# Fitting a minibinder to housefly glutathione S-transferase 2

The binder covers a surface of glutathione S-transferase 2 from Musca domestica where several helices and loops meet. Leucines, phenylalanines and tyrosines make much of it oily, with charged side chains scattered among them.

Target sequence: MDFYYLPLSAPCRSVIMTAKALGIELNKKLLNLFEGEHLKPEFLKINPQHTIPTLVDNGFAMWESRAIMVYLVEKYGKQNDPLYPSCPKKRALINQRLYFDMGTLWKSYADYTYPQFRENKPADPELFKKFESALEFLNIFLSQSKYAAGETMTLADLAILASVSTFDVVQMDLSKYEHILRWYNMLKDTAPGAAENWAGCLEMKKYFKK

Starting minibinder, 90 residues: MKTLMERVNEIMNGEGMPPGGPFTADRFARQLRMLLDLLRADSSLSPEEAQEVIEALEQQMFFAVMDPGYVSEEIVELRREIIAELEKLL

Structure prediction before any mutation:
Amino acid sequence: MDFYYLPLSAPCRSVIMTAKALGIELNKKLLNLFEGEHLKPEFLKINPQHTIPTLVDNGFAMWESRAIMVYLVEKYGKQNDPLYPSCPKKRALINQRLYFDMGTLWKSYADYTYPQFRENKPADPELFKKFESALEFLNIFLSQSKYAAGETMTLADLAILASVSTFDVVQMDLSKYEHILRWYNMLKDTAPGAAENWAGCLEMKKYFKK
Amino acid sequence: MKTLMERVNEIMNGEGMPPGGPFTADRFARQLRMLLDLLRADSSLSPEEAQEVIEALEQQMFFAVMDPGYVSEEIVELRREIIAELEKLL
Repeated sequence: MDFYYLPLSAPCRSVIMTAKALGIELNKKLLNLFEGEHLKPEFLKINPQHTIPTLVDNGFAMWESRAIMVYLVEKYGKQNDPLYPSCPKKRALINQRLYFDMGTLWKSYADYTYPQFRENKPADPELFKKFESALEFLNIFLSQSKYAAGETMTLADLAILASVSTFDVVQMDLSKYEHILRWYNMLKDTAPGAAENWAGCLEMKKYFKK
Repeated sequence: MKTLMERVNEIMNGEGMPPGGPFTADRFARQLRMLLDLLRADSSLSPEEAQEVIEALEQQMFFAVMDPGYVSEEIVELRREIIAELEKLL
């Protein structure tokens, strides 16, 4: 399986942690976005959106990290794998958390952060309030269950761990979210692929200069 | 009279661009073309200042390349050319 990635990318790290949890090997192919390797014709033939992560599994090409995570569990996991159980209600909740991570948690972080560094704009307090609101929702979810989508670790936890570890390494203040802190301290060093996830966070941190 | 570093910082902060518009790949490319033209016309940055501009550019590039709407072949080439000009001053 060819896996086009960068370790500094949170969605790439969530796929790596999923592969570790399943005990499967990825043929990891670094894609240097700064040199435009994702814009070259040979990559555009694989993924016309030119994004990472991108997976190619025996000629089947796909992208979107959270879709890749589901594909890996369904194809290479156990029957009724606890990362993505077959029960419709459990799957619905895991999917809801994956979309929350993409469209609310990560989105609000990126909307707050990226203009400051990409465009040298001042921090926008209204965008920060939206990021705080996303953290409050995550804290509520984690007050109601041990893990992000229930009482056992699932794909939801691996996706959200990649996001929250990014917030940690860039020194976002998480101190008022006691349930996020409990959950994060439980997983940050013990989740499958945790060491590789954190190494990628440290690589990403190099671009947060003052 | 503005120093070269002051003029570089103005360009990187979006000065000389139409006000109020969204940040786009075209807007970013225009900013980088202005920066490249300035650096080709004036080589008076110190080595420390040149290194600071490289780091600031790489920061902007990181936050641009992570979003496909903010990158293009022109931006990739402009980055390479700007870094090449700055590296002459190191």

Every structure and outcome here is computed, and none comes from measurement. Each round mutates the running best, at first the starting design. Residues belong to the binder unless marked as the target's.

## Helix 3 and its neighbours

Round 1. Met61 to Val, Val65 to Met and Glu73 to Met: good idea or bad idea for binding?

Result: Neither; predicted binding holds steady, and the starting design stays. On helix 3, Val61 still touches target Phe34, while Met65 keeps target Leu33 but loses Phe34. On helix 4, position 73 meets target Leu39 with either side chain.

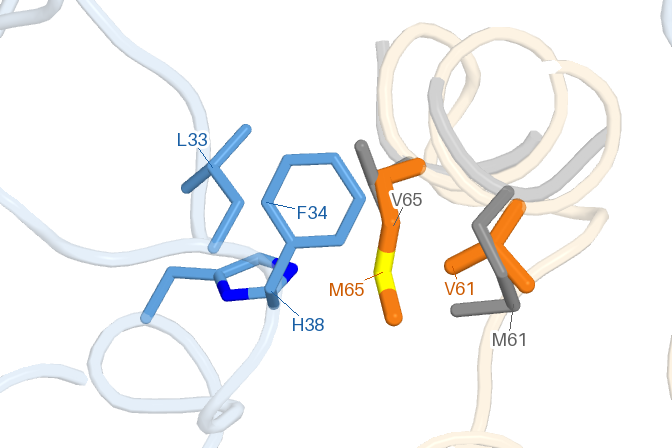
Val65 to Met and Met61 to Val by target Leu33, Phe34 and His38, with old side chains gray, new ones orange and target residues blue. Dashes in these pictures mark polar contacts in a single prediction; the text counts only contacts that most of the models share.

Round 2. What do Glu52 to Asp, Ala56 to Ser and Glu73 to Met do to affinity?

Result: They raise predicted affinity, and all three carry forward. Two previously idle helix 3 positions reach target Lys209, Asp52 by a salt bridge and Ser56 by a hydrogen bond. Met73 offers target Leu39 a nonpolar neighbour in place of an acid. Any of these could contribute.

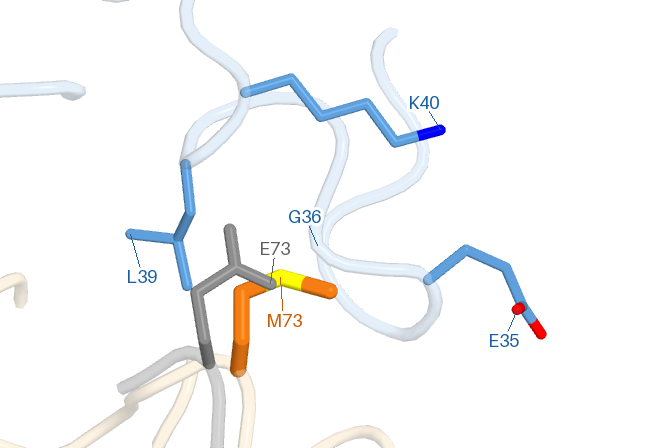
Glu73 to Met beside target Gly36 and Leu39.

Round 3. Do Val65 to Met and Val71 to Phe leave binding unchanged?

Result: Yes, predicted binding is about the same, and neither is kept. Met65 retains target Leu33 and Phe34, while position 71, in the loop after helix 3, trades target Leu39 for His38. Asp52 loses its salt bridge, so gains and losses may cancel.

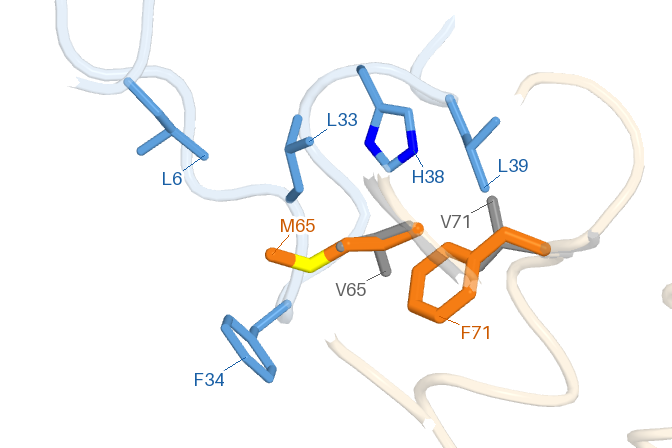
Val65 to Met and Val71 to Phe near target Leu33, Phe34, His38 and Leu39.

Round 4. Might Val65 to Met with Asp67 to Glu be expected to bind more poorly?

Result: No; it is predicted to bind slightly better and becomes the running best. Met65 has the same partners as valine. Loop residue Glu67 keeps the salt bridge to target Arg118 and, being one carbon longer, also lies against target Tyr114. That reach may outweigh its approach to the like charge of target Asp111.

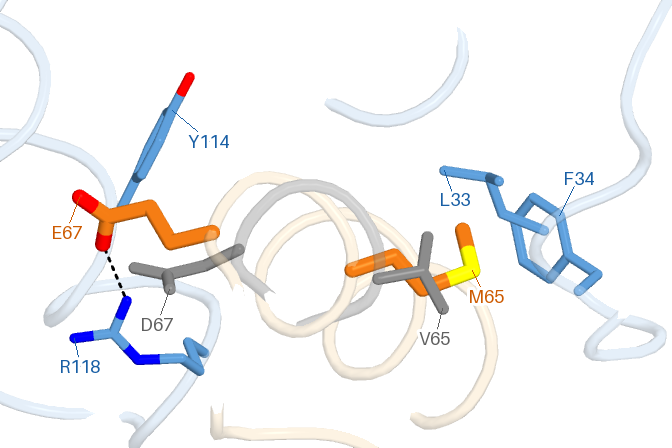
Val65 to Met and Asp67 to Glu with target Leu33, Phe34, Tyr114 and Arg118.

## Around target Arg118 and the rim

Round 5. Are Phe63 to Asp and Tyr70 to Val good or bad for binding?

Result: Bad; predicted binding drops sharply, and both are discarded. Phe63 on helix 3 sits among target Tyr114, Phe117, Arg118 and Phe208. Aspartate gains a salt bridge to Arg118 but loses Phe208, and a charge among aromatic rings is probably costly to bury. Loop residue Val70 only grazes target Arg118, where tyrosine rested.

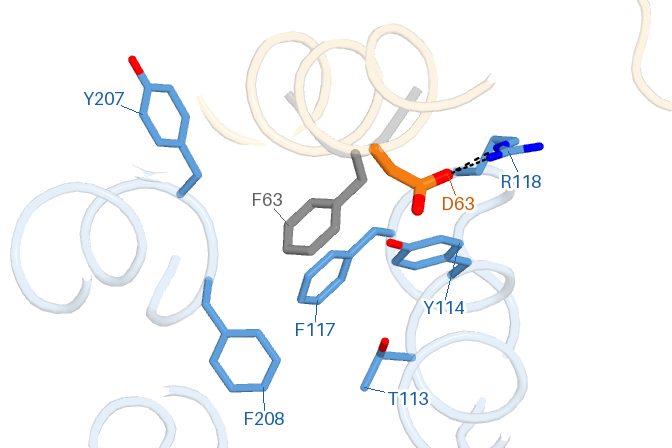
Phe63 to Asp among target Tyr114, Phe117, Arg118 and Phe208.

Round 6. What happens to affinity with Ala64 to Ile, Tyr70 to Phe and Met73 to Glu?

Result: Computed affinity falls, so the running best stands. Positions 64 and 70 both still touch target Arg118, though Gln60 stops packing against it. Glu73 keeps target Leu39 but loses Gly36. Crowding by isoleucine on helix 3 or the restored charge could be responsible.

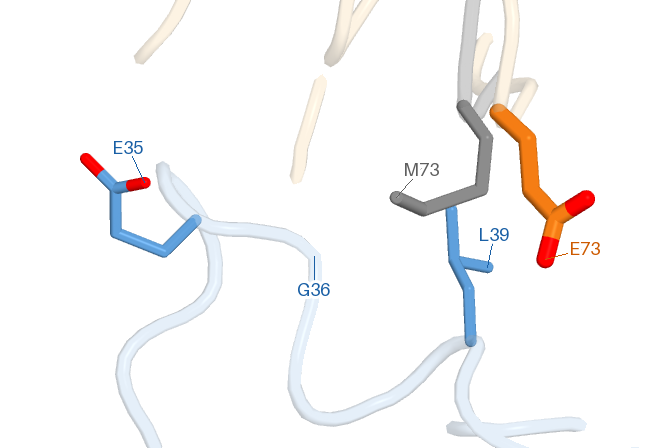
Met73 to Glu near target Glu35, Gly36 and Leu39.

Round 7. Is binding unchanged by Glu55 to Asp and Tyr70 to Gly?

Result: Yes, essentially unchanged in the prediction, and neither is adopted. Asp55 on helix 3 meets target Lys209, where glutamate had no lasting contact. Gly70 gives up target Arg118 entirely, which suggests that the tyrosine ring is dispensable.

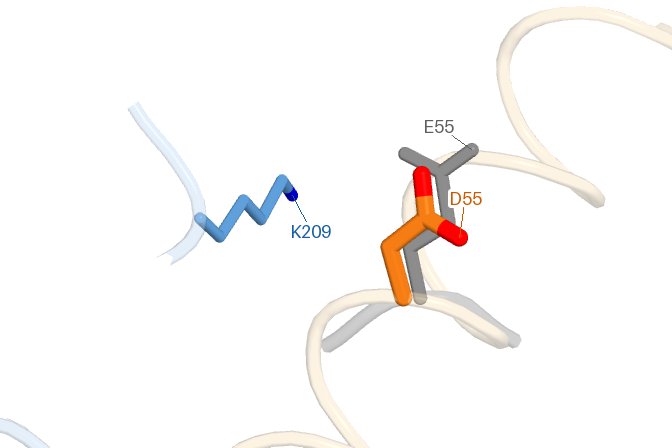
Glu55 to Asp beside target Lys209.

Round 8. Should we expect poorer binding from Ser56 to Ala and Met73 to Pro?

Result: No; similar binding is expected, and the running best stays. Ala56 loses what had become a faint touch on target Lys209, which now pairs with Glu55. Pro73 holds target Leu39 without Gly36. Neither serine nor methionine seems specifically required.

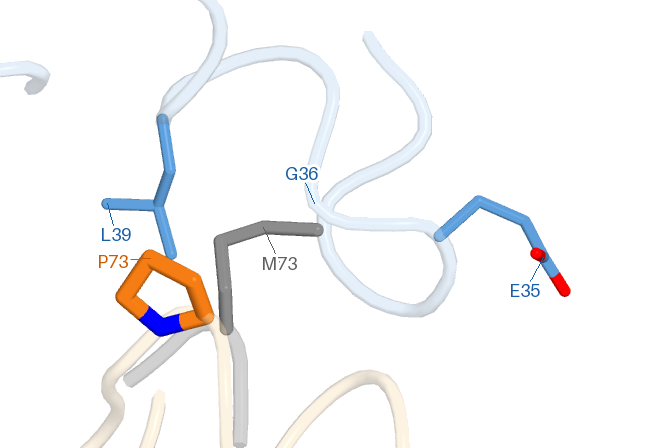
Met73 to Pro by target Gly36 and Leu39.

Round 9. Gln60 to Met with Tyr70 to Phe: a help or a hindrance?

Result: Neither; modelled binding holds level, and the pair is left behind. Gln60 on helix 3 hydrogen-bonds to the backbone of target Arg118, whereas methionine merely brushes that region. Phe70 still rests on the arginine. The lost bond may matter little, or Asp52's renewed salt bridge to target Lys209 may compensate.

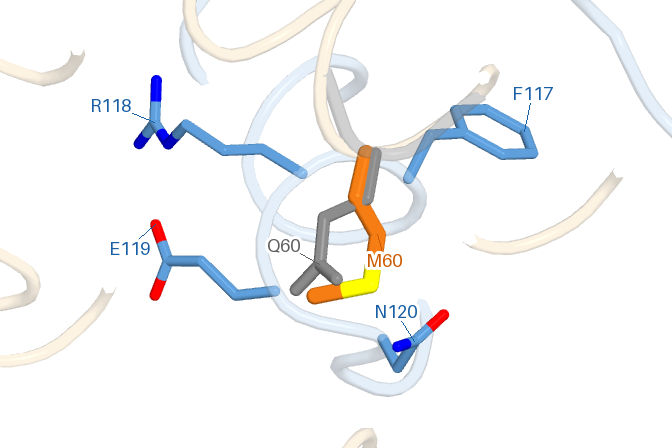
Gln60 to Met near target Phe117, Arg118 and Asn120.

## The aromatic patches and the binder's adjoining loop

Round 10. Does a variant with Asn13 to Gln, Phe62 to Trp and Val71 to Met bind more tightly or more loosely than the running best?

Result: More loosely, by prediction, and it is dropped. Trp62 on helix 3 keeps target Leu8, Met204 and Tyr207 and adds Leu6 and Phe34. Gln13 on helix 1 settles against target Asn120, while Met71 loses a faint contact with target Leu39. The added contacts do not explain the decline, though tryptophan may be too bulky.

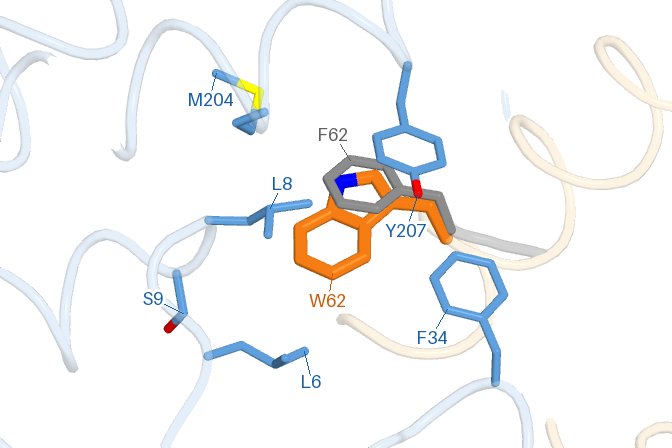
Phe62 to Trp among target Leu6, Leu8, Phe34, Met204 and Tyr207.

Round 11. Asp52 to Glu, Glu55 to Gln and Phe63 to Met: good idea or bad?

Result: Bad; predicted binding drops, and none is kept. Position 52 stays clear of the target, and Gln55 only skims target Lys209. Met63 touches the same residues as phenylalanine, so contacts alone give no explanation. Perhaps a flexible chain fits the target's rings less well than a flat ring does.

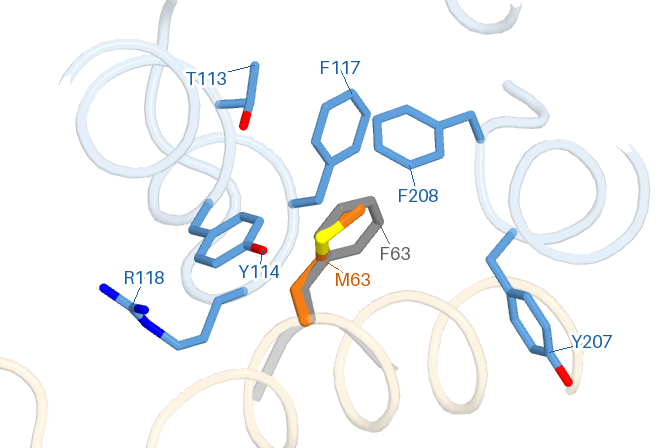
Phe63 to Met among target Tyr114, Phe117, Arg118 and Phe208.

Round 12. How does affinity respond to Asn9 to Asp, Met65 to Ile and Glu67 to Asp?

Result: Predicted affinity slips slightly, and the running best remains. Position 9 on helix 1 has no partner either way, and Ile65 keeps target Leu33 and Phe34. The shorter Asp67 loses target Tyr114 and Arg118, supporting the idea that glutamate's reach is useful.

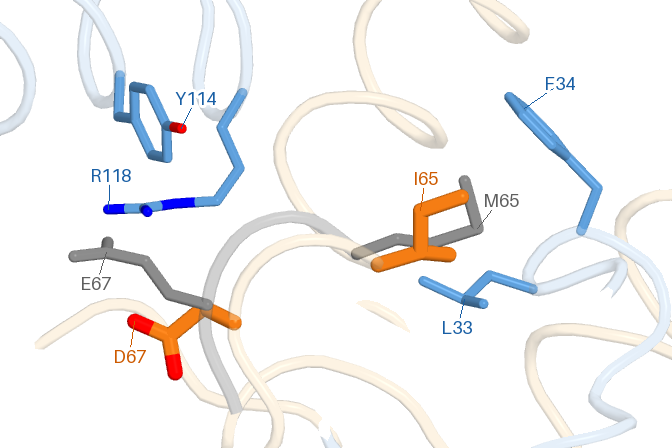
Met65 to Ile and Glu67 to Asp with target Leu33, Phe34, Tyr114 and Arg118.

Round 13. Do Met65 to Val and Tyr70 to Val leave binding where it is?

Result: Yes, computed binding is much the same, and neither carries forward. Val65 still covers target Leu33 and Phe34, while Val70 lets go of target Arg118. Since Val70 is tolerated here, Asp63 is the likelier cause of the large loss in round 5.

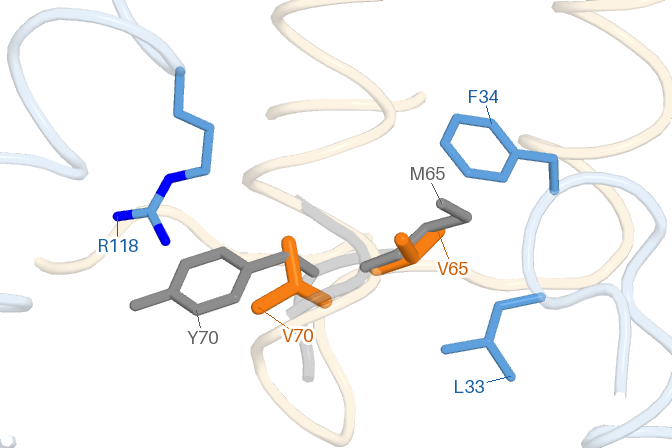
Met65 to Val and Tyr70 to Val by target Leu33, Phe34 and Arg118.

Round 14. Might Gln60 to Ala and Met65 to Val weaken binding?

Result: No; binding is predicted to be similar, and the running best holds. Ala60 cannot make glutamine's hydrogen bond to target Arg118, and Val65 keeps methionine's partners. As in round 9, Asp52 regains target Lys209, which could mask a small cost.

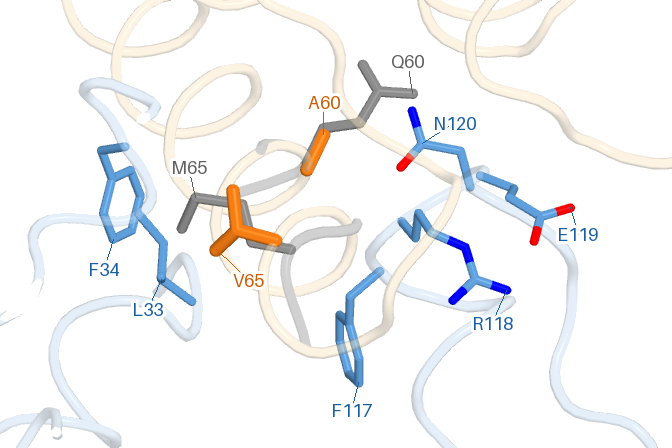
Gln60 to Ala and Met65 to Val near target Leu33, Phe34, Phe117 and Arg118.

Round 15. Is binding tighter or looser with Asp52 to Tyr, Phe62 to Leu and Val76 to Lys?

Result: Far looser in the prediction, and all are rejected. Beforehand, Asp52 has no stable partner, Phe62 lies against target Leu8, Met204 and Tyr207, and Val76 on helix 4 touches target Glu35. The variant cannot be placed reliably, so its contacts are unknown. Losing the ring at 62 is one plausible cause.

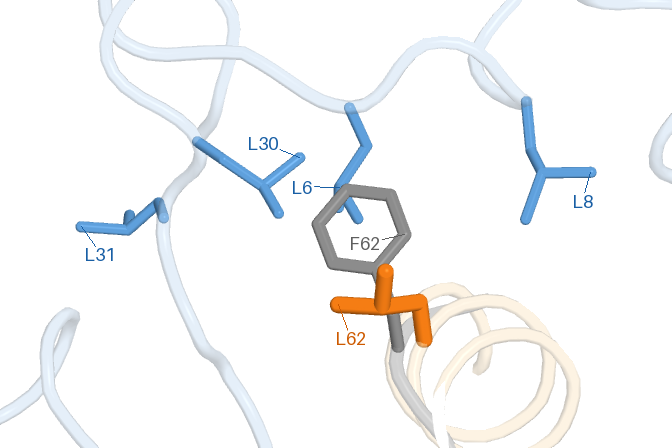
Phe62 to Leu, with the old binder overlaid on the new pose, near target Leu6, Leu8, Leu30 and Leu31.

Round 16. Met65 to Ile and Tyr70 to Ile: good or bad for binding?

Result: Neither, really; predicted binding is steady, and nothing is carried over. Ile65 retains target Leu33 and Phe34, and Ile70 loses target Arg118. Both positions again look permissive.

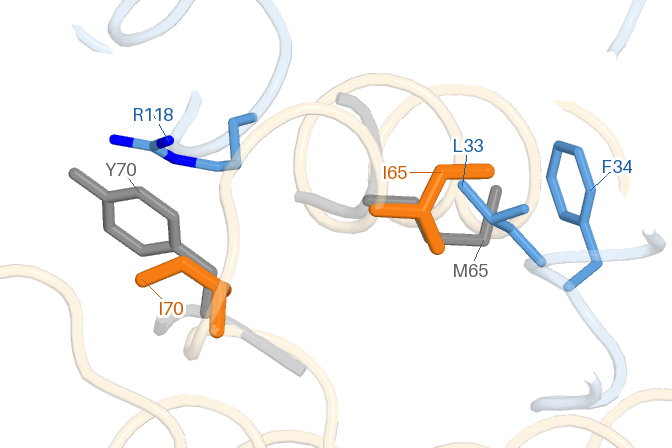
Met65 to Ile and Tyr70 to Ile beside target Leu33, Phe34 and Arg118.

Round 17. What do Gln59 to Phe and Val71 to Ser do to affinity?

Result: They lower predicted affinity greatly and are discarded. On helix 3, Gln59 touches target Phe117 and hydrogen-bonds to the backbone of target Tyr207. Phe59 trades that bond for packing against target Tyr207 and Phe208, while Ser71 gains a hydrogen bond to target His38. Meanwhile Phe62 loses target Met204 and Tyr207, and Phe63 loses target Phe208. The new ring may be displacing its own neighbours.

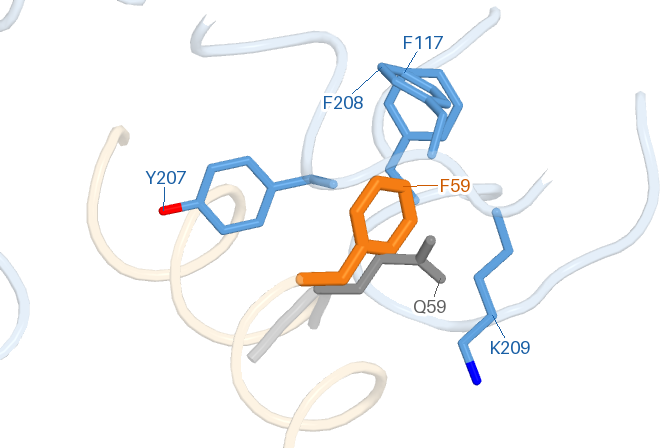
Gln59 to Phe among target Phe117, Tyr207 and Phe208.

## The edges at target His38 and Lys209

Round 18. Do Gly21 to Glu and Val71 to Phe leave binding unchanged?

Result: No, predicted binding rises slightly, giving a new running best. Loop position 21 stays off the target. Phe71 lies against target His38, where valine only grazed Leu39, and Asn13 gains a hydrogen bond to target Asn120. Ring packing may help, but Phe71 brought no net gain in round 3, so the credit is uncertain.

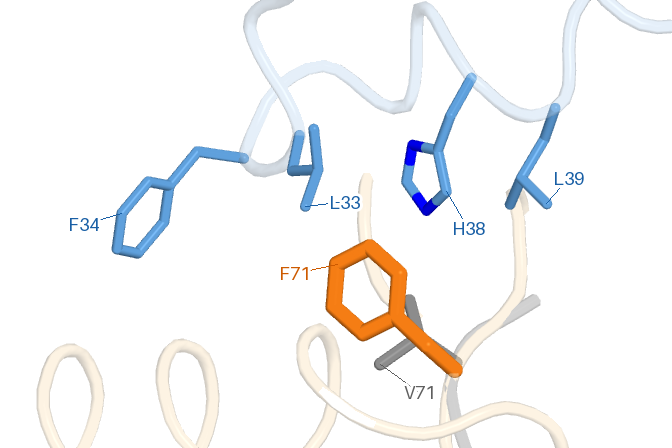
Val71 to Phe by target His38 and Leu39.

Round 19. Would we expect Arg33 to Gln and Glu55 to Asp to weaken binding?

Result: No; expected binding is similar, and neither is kept. Position 33 on helix 2 makes no lasting contact in either form. Asp55 loses glutamate's salt bridge to target Lys209, suggesting that this pairing contributes little.

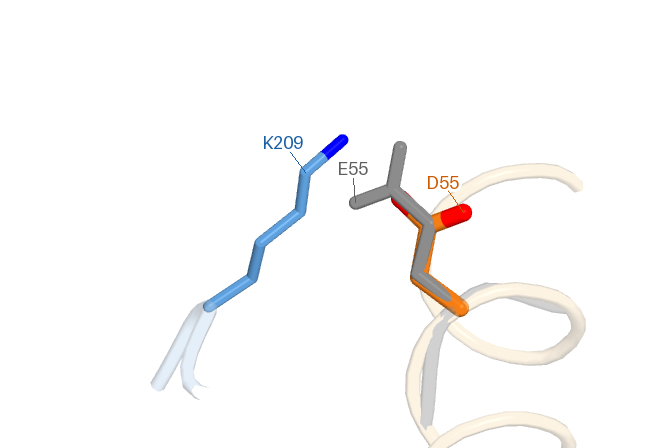
Glu55 to Asp near target Lys209.

## The whole interface

The overall best comes from round 18 and is predicted to bind far better than the start. It carries Glu21, Asp52, Ser56, Met65, Glu67, Phe71 and Met73.

Its sequence: MKTLMERVNEIMNGEGMPPGEPFTADRFARQLRMLLDLLRADSSLSPEEAQDVIESLEQQMFFAMMEPGYFSMEIVELRREIIAELEKLL

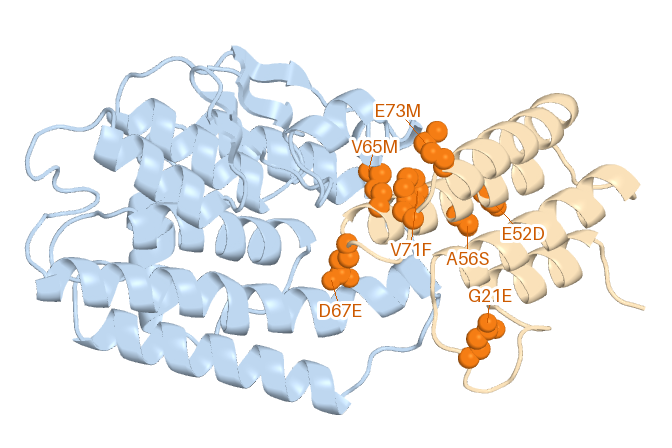
The final complex, with the target pale blue, the binder pale orange and side chains that differ from the start as orange spheres.

What does this target want from a binder? Because the mutations come in groups, the answer is an inference. The predictions favor two phenylalanines on helix 3: Phe62 against target Leu8, Phe34, Met204 and Tyr207, and Phe63 against target Tyr114, Phe117, Arg118 and Phe208. Every variant replacing either fares worse. Beside them, they favor a slim, polar glutamine at 59 that can bond to the target's backbone.

Around that core, the predictions lean toward glutamate at 67 to reach target Tyr114 and Arg118, an uncharged residue at 73 by target Leu39, and possibly a ring at 71 against target His38. Position 65 accepts valine, isoleucine or methionine, positions 60 and 70 tolerate varied side chains, and salt bridges to target Lys209 come and go with little effect. The changes to avoid are a charge or flexible chain at 63, a larger or smaller side chain at 62, and an extra ring at 59.